Nanobody substitutions against the Rhodobacterales UPF0102 protein SAMN05421849_1802

Target sequence: MGNEMQQTRALRGARAYHSGLAAEDSVARLYERRGYRMVARRWRSRAGEIDLVADDSDELVFVEVKKARSFAAAAERIGRRQMRRIGLAAQDYLENSGRGILTNMRFDVALVDAGGGVQLIENAFEAA

Starting nanobody sequence: EVQLVESGGGLVQAGGSLRLSCVASGITDFDGLMAWYRQPPGNERDWVATIWKGETKYADSVKGRFTVSRDNAKNTLYLQMNSLEPEDTATYYCWDLGYFIWGQGTLVTVSS

In silico complex, binder last:
């Protein structure tokens, strides 16, 4: 009984972790097909982690990957606290990557449904 | 609450100059990456200029004509726009990366 519950919790955690990696891989492939190069994945900052950073020579795109049961469920508005976290992490990325302010930047949200479909919301944080 | 308020827009003849201001309020540190963007009528928002840690960068379309600067004592970001062209007509917005906020915009109209 206890071992089965522990295995179930461990399997659930592993599935969530692998599902997150699969979602990020699907999003990265979509950006690559659009001509972007992935320059960072799961990049750590003291303000938080950036899921993906993409570059096409004209702009640097910071991407938040959100997995949900459907695109409608994933379209939930991103709160002010999360936006500030992402902004601070992006600033740390620019400082630590040696890029400075040489590249225009954009902030996107990539929604990934249960079937692996991807929908991009470009400039997702402008309305907040 | 942090707010950015742009001002200084208006109607100007081609070849003229304007200086835009972006005043930050509710801020304790005025040292983050800041940028100017513009949105021409009926078009998407375009990047104009960025300033951070004494470094500046400009879009090719405005290089040599526009100058971004910052006055830390007044918590104000400036955009000096010279040799204005009708294609510069837009609503101009300032943006702060670290606080992740936009101003409400100031309209610049350049007539021929």
């Amino acid at each position: 009984m206890g071992n089965e519950m522990q295995q179930t919790r461990a399997l659930r955690g592993a599935r969530a972790y692998h599902s997150g990696l699969a979602a990020e891989d699907s999003v990265a492939r979509l950006y690559e097909r659009r001509g972007y190069r992935m320059v960072a994945r799961r990049w750590r900052s003291r303000a938080g982690e950036i899921d993906l950073v993409a570059d096409d020579s004209d702009e640097l795109v910071f991407v938040e990957v959100k997995k949900a049961r459907s695109f409608a469920a994933a379209a939930e508005r991103i709160g002010r606290r999360q936006m500030r976290r992402i902004g601070l992490a992006a600033q740390d990325y620019l400082e630590n990557s040696g890029r400075g302010i040489l590249t225009n930047m954009r902030f996107d949200v990539a929604l990934v449904d249960a079937g692996g479909g991807v929908q991009l919301i470009e400039n997702a944080f402008e309305a907040a | 609450e942090v707010q950015l308020v742009e001002s200084g827009g208006g109607l100007v003849q081609a070849g003229g100059s304007l200086r835009l201001s972006c005043v930050a309020s509710g801020i304790t540190d005025f040292d983050g990456l800041m940028a100017w963007y513009r949105q021409p009528p009926g078009n998407e928002r375009d990047w104009v200029a960025t300033i951070w840690k004494g470094e500046t960068k400009y879009a090719d379309s405005v290089k040599g004509r526009f100058t971004v600067s910052r006055d830390n004592a007044k918590n104000t970001l400036y955009l000096q726009m010279n040799s204005l062209e009708p294609e510069d007509t837009a609503t101009y917005y300032c943006w702060d990366l670290g606080y992740f906020i936009w101003g409400q915009g100031t309209l610049v109209t350049v007539s021929s």

The site comprised a target helix running through Met83, Gly87, Gln91 and Glu95, the following loop around Ile101, strand residues Met105 and Phe107, and nearby Phe125. The nanobody's CDR3 lay against the helix and strand, its CDR2 faced the loop and Glu95, and Leu33 of CDR1 sat between them. Residues are numbered sequentially along each chain, without an antibody scheme. Every structure and binding effect here was computed, so however reasonable they look, none is a measurement.

The first candidate, L97T, altered a CDR3 leucine that packed against the target's Gly87, Gln91, Met105 and Phe107. Predicted binding was much weaker than for the starting design. No reliable pose emerged, but the shorter, more polar threonine probably could not fill the largely nonpolar space between helix and strand.

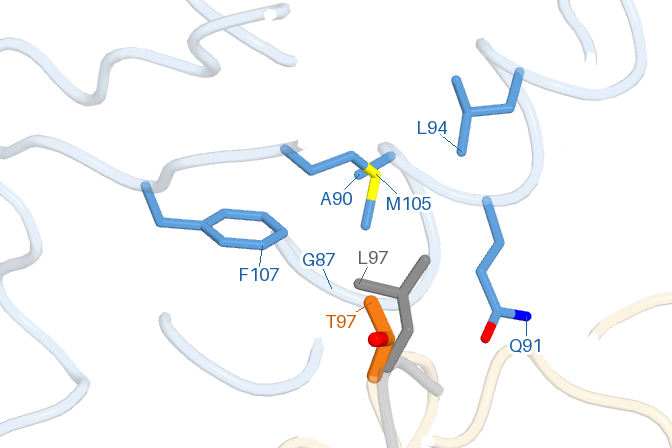
L97T near target Gly87, Gln91, Met105 and Phe107, with the old side chain in gray, the new one in orange and target residues in blue. The close-ups each come from a single predicted structure, whose polar contacts are dashed; the text follows the consensus of the predictions, so the two can differ.

L33V+L97F changed that leucine together with Leu33, which touched the target's Ile101 and Met105 and hydrogen-bonded to its Gln91 through the backbone. By the model, this candidate was far less likely to bind, and its placement was uncertain. Valine may have been too short or phenylalanine too bulky; the effects could not be separated.

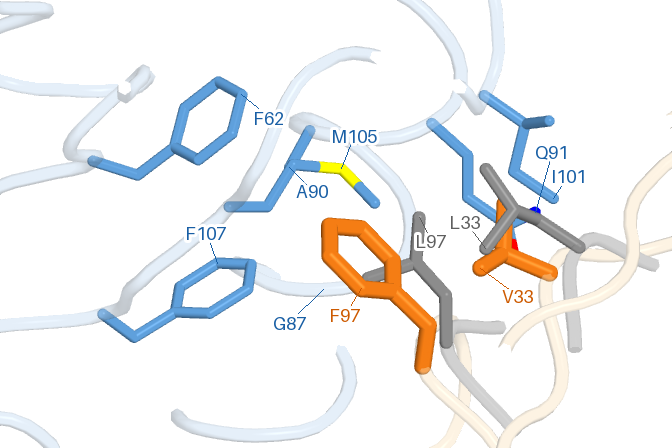
L33V+L97F near target Gly87, Gln91, Ile101, Met105 and Phe107.

F100G removed a CDR3 ring that rested on the target's Met83, Gly87, Phe107 and Phe125. The substitution was predicted to destabilize the complex severely, and no dependable structure resulted. Glycine presumably left this hydrophobic patch uncovered, and may also have loosened the loop.

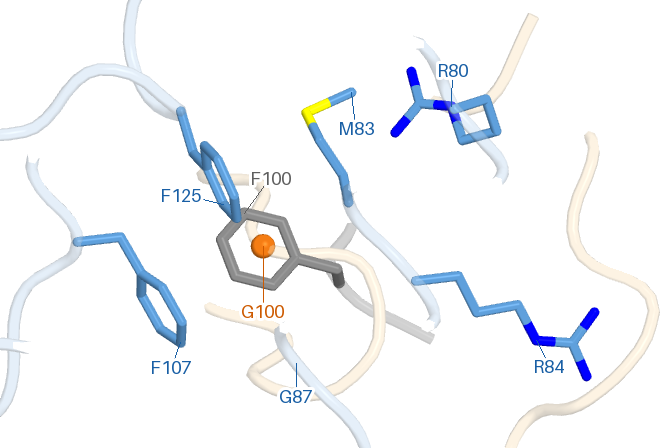
F100G near target Met83, Gly87, Phe107 and Phe125.

L33G+Y99L replaced Leu33, beside the target's Gln91, Ile101 and Met105, and CDR3's Tyr99, which lay against target Arg84. The pair was expected to hurt badly. The model found no convincing pose; lost packing at either position could have been responsible. The starting design remained the current lead.

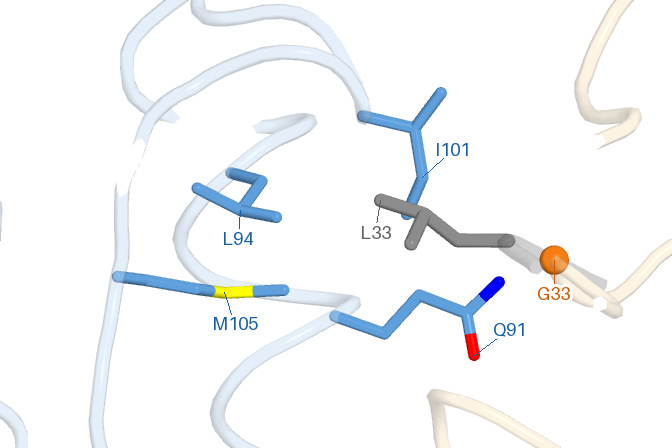
L33G, from L33G+Y99L, near target Gln91, Leu94, Ile101 and Met105.

W52L+G98V altered a CDR2 tryptophan that contacted the target's Leu94, Glu95, Gly100 and Ile101, and a CDR3 glycine that only grazed its Arg84, Leu88 and Gln91. Predicted binding was stronger, and this became the current lead. Leu52 sat against target Gln91, Glu95 and Ile101, Val98 packed on Arg84 and Leu88, and the nanobody's Tyr99 gained a hydrogen bond to that arginine. Valine may have filled empty space along the helix, or leucine may have fitted better than tryptophan, but neither was tested alone.

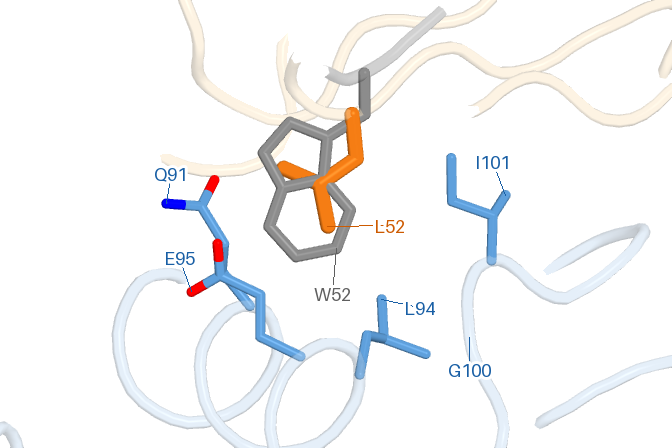
W52L, from W52L+G98V, near target Gln91, Leu94, Glu95 and Ile101.

G54S changed a CDR2 glycine with no consistent target contact. The model rated the candidate more likely to bind, making it the current lead. Ser54 made no steady contact either, so the interface offered no explanation, though an effect on loop shape was possible.

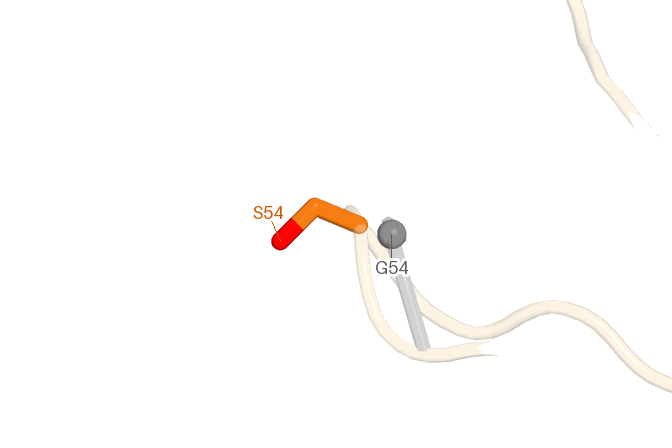
G54S, with no target residue near enough to be drawn.

E55K reversed the charge of a CDR2 residue that leaned on the target's Ile101. Predicted binding was essentially unchanged, and the current lead was kept. Lys55 still touched that isoleucine, while the nanobody's Lys57 lost a hydrogen bond to its backbone. Charge at position 55 seemed to matter little in this setting.

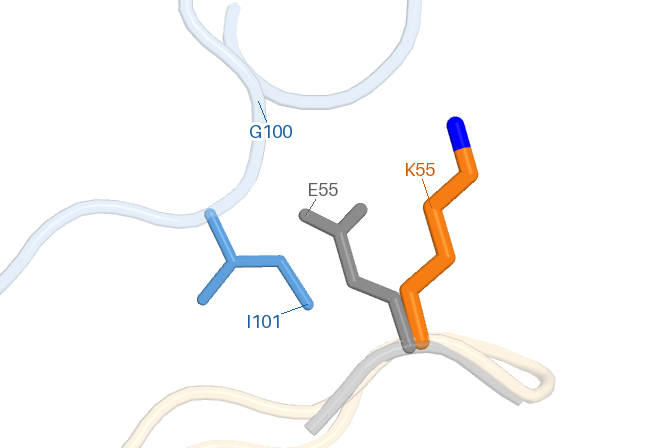
E55K near target Gly100 and Ile101.

E55K+K57N paired the same substitution with a change at Lys57; both old residues packed on target Ile101, and the lysine also bonded to its backbone. Together they were predicted to stabilize the complex, and both entered the current lead. Asn57 packed on target Leu102 and hydrogen-bonded to its backbone, while Lys55 only brushed it. The nanobody's Thr50 shifted from target Ile101 to Leu102, and its Leu52 also left Ile101. Framework residues reached the target's Asn104, Tyr37 by a hydrogen bond and Trp47 by packing. Since E55K alone had been neutral, the gain pointed to K57N, at least alongside Lys55. The shorter amide probably let the target loop settle against more of the nanobody.

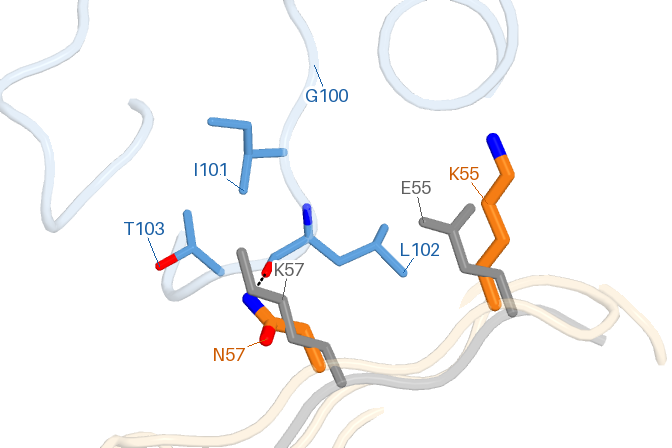
E55K+K57N near target Ile101, Leu102 and Thr103.

Y99L+F100Y changed Tyr99, which packed on and hydrogen-bonded to target Arg84, and Phe100, on the patch formed by target Met83, Gly87, Phe107 and Phe125. Predicted binding was weaker. Leu99 kept the packing and a backbone hydrogen bond to target Arg80, but could not bond to Arg84. Tyr100 reached the backbone of target Glu126 with a new hydrogen bond but left Gly87, and the nanobody's Leu97 lost target Gly87 and Ala90. The missing bond or a shift away from the helix may have outweighed the new contact.

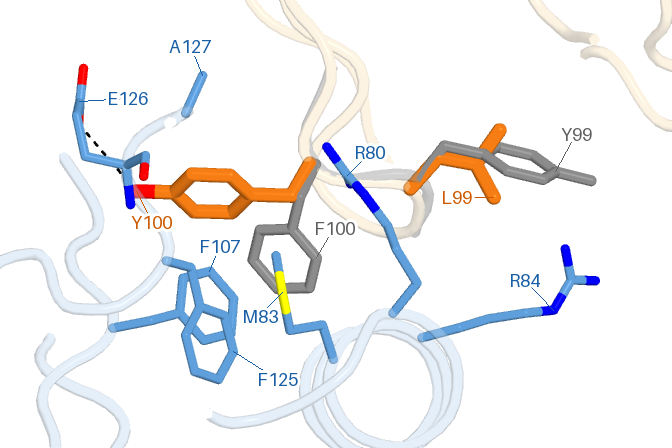
Y99L+F100Y near target Arg80, Met83, Arg84, Phe107, Phe125 and Glu126.

M34H+T56S involved a CDR1 methionine with no steady target contact and a CDR2 threonine that skimmed target Leu102. The pair was expected neither to help nor to hurt, and was not retained. His34 and Ser56 remained just as peripheral, which likely explained the indifference.

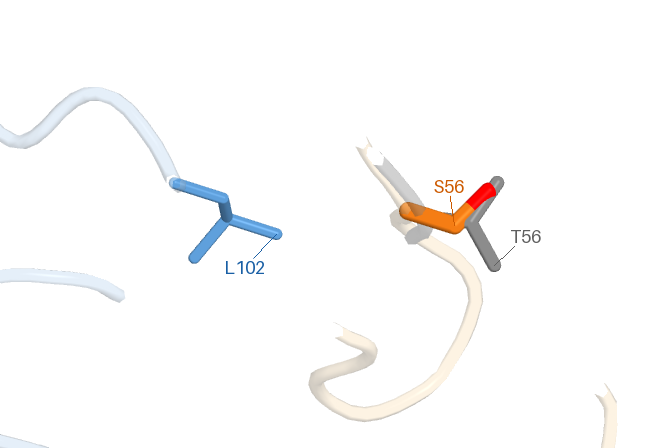
T56S, from M34H+T56S, near target Leu102.

L97W enlarged the leucine now nestled among the target's Gly87, Ala90, Gln91, Met105 and Phe107. The candidate was much less likely to bind, by the model. Trp97 lay along target Met105, Arg106 and Phe107 and no longer touched the helix. The nanobody's Leu33 picked up target Leu94, but its Trp95 lost Met105 and its Tyr99 lost the hydrogen bond to Arg84. The indole appeared too large for the leucine's niche, disturbing its neighbors.

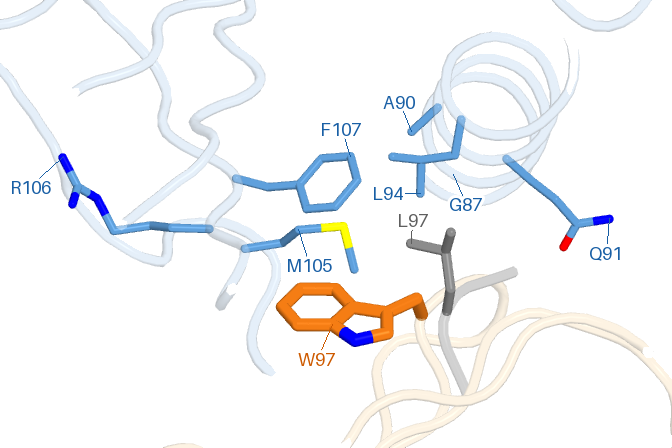
L97W near target Gly87, Ala90, Gln91, Met105, Arg106 and Phe107.

K53H+L97H replaced the same leucine and CDR2's Lys53, which formed a salt bridge with target Glu95. A large destabilization was predicted. His53 packed on and hydrogen-bonded to the glutamate in place of the salt bridge, and His97 retained only target Met105. The nanobody's Leu52 and Trp95 also lost packing, despite new contacts from its Leu33 and Thr50. A polar ring plausibly suited the niche poorly, though the change at 53 may have contributed.

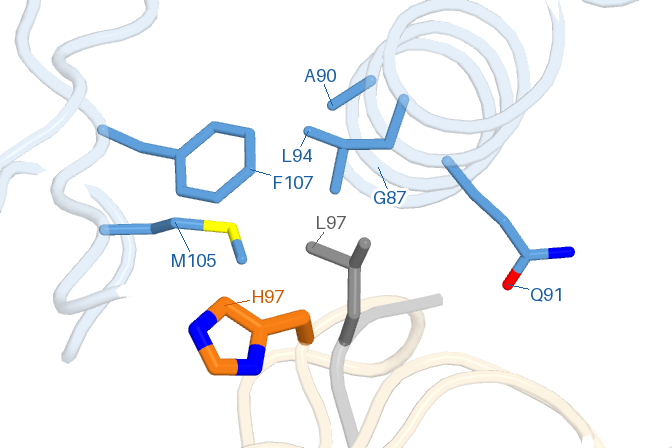
L97H, from K53H+L97H, near target Gly87, Ala90, Gln91, Met105 and Phe107.

K55F exchanged the lysine at the fringe of target Leu102 for an aromatic ring. This was expected to hurt binding. Phe55 did pack against that leucine, so the contacts did not account for the decline. This edge position may simply have preferred a flexible, water-compatible side chain.

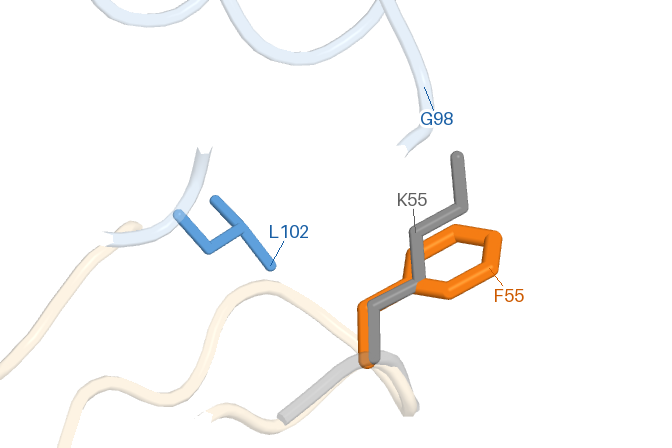
K55F near target Gly98 and Leu102.

K55R+F100L altered that fringe lysine and the phenylalanine covering target Met83, Gly87, Phe107 and Phe125. Predicted binding fell far below that of the current lead. Arg55 made only glancing contact with target Glu95 and Ile101, while Leu100 kept the hydrophobic partners but lost Gly87. Poorer filling of the patch would agree with the F100G result, but the arginine's share was unknown.

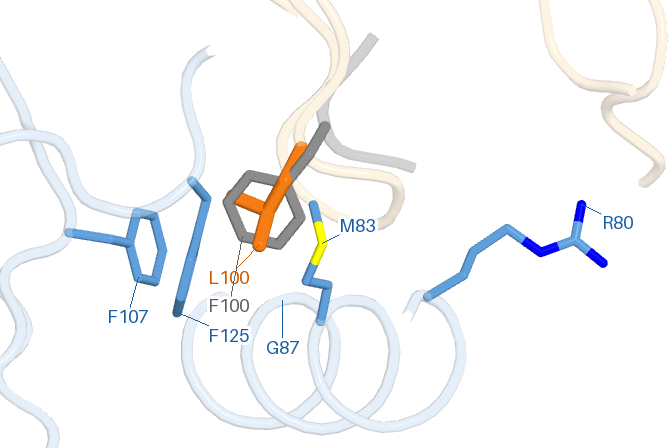
F100L, from K55R+F100L, near target Met83, Gly87, Phe107 and Phe125.

G32S added a side chain to a CDR1 glycine that scarcely reached target Gln91. The model found binding about as likely as before, and the current lead stayed. Ser32 was equally marginal, apparently adding neither a useful contact nor a clash.

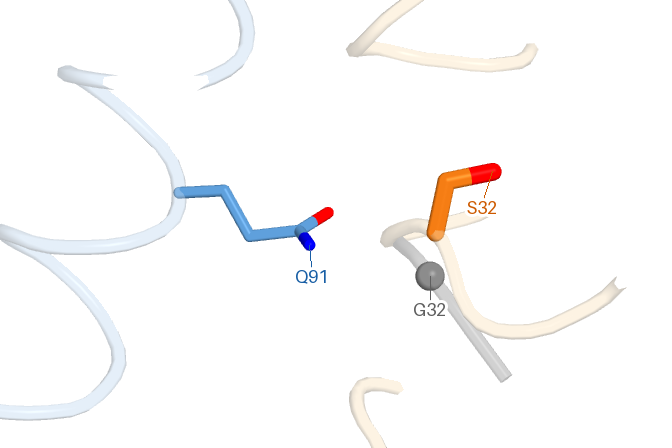
G32S near target Gln91.

F100E put a carboxylate where the ring had met target Met83, Gly87, Phe107 and Phe125. Predicted binding was much weaker, with no trustworthy pose. Burying a charge against these nonpolar residues was probably costly, on top of losing the aromatic packing.

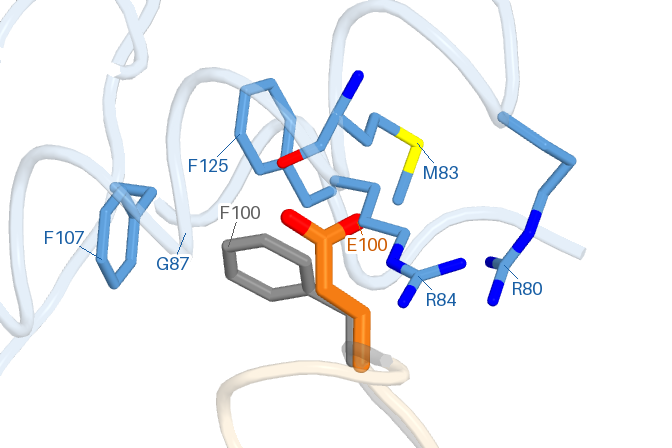
F100E, overlaid on the earlier design's pose, near target Met83, Arg84, Phe107 and Phe125.

The best design overall carried W52L+G54S+E55K+K57N+G98V. Its interface was modelled with confidence, and its predicted binding was far stronger than that of the starting nanobody.

Final nanobody sequence: EVQLVESGGGLVQAGGSLRLSCVASGITDFDGLMAWYRQPPGNERDWVATILKSKTNYADSVKGRFTVSRDNAKNTLYLQMNSLEPEDTATYYCWDLVYFIWGQGTLVTVSS

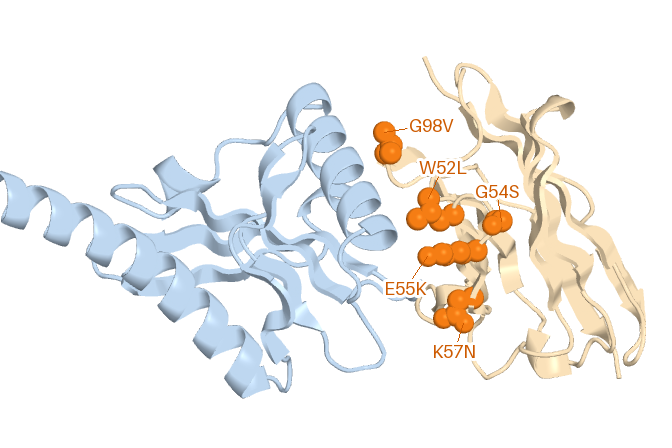
The whole final complex, with the target in pale blue, the nanobody in pale orange and side chains that differ from the start as orange spheres.

The predictions favored a binder built around closely fitted hydrophobic residues in CDR3. Position 97 called for a medium, nonpolar leucine between the target's helix and its Met105 and Phe107, and position 100 for phenylalanine over target Met83, Gly87, Phe107 and Phe125. Every candidate that changed either fared worse, although several carried another substitution. The preferred design also had Val98 and Tyr99 against target Arg84, Leu33 and Leu52 beside target Gln91, and a positive Lys53 opposite target Glu95; their individual contributions were not isolated.

At the target loop, the predictions favored a short, polar Asn57 bonding to the backbone of target Leu102, with framework Tyr37 and Trp47 meeting target Asn104. Ser54 was preferred to glycine for unclear reasons, while binder positions 32, 34 and 56 tolerated the changes tried. The choices to avoid, by the model, were a small polar residue or a bulky ring at 97, a stripped or charged side chain at 100, and phenylalanine at the edge position 55, where added contact came with weaker predicted binding.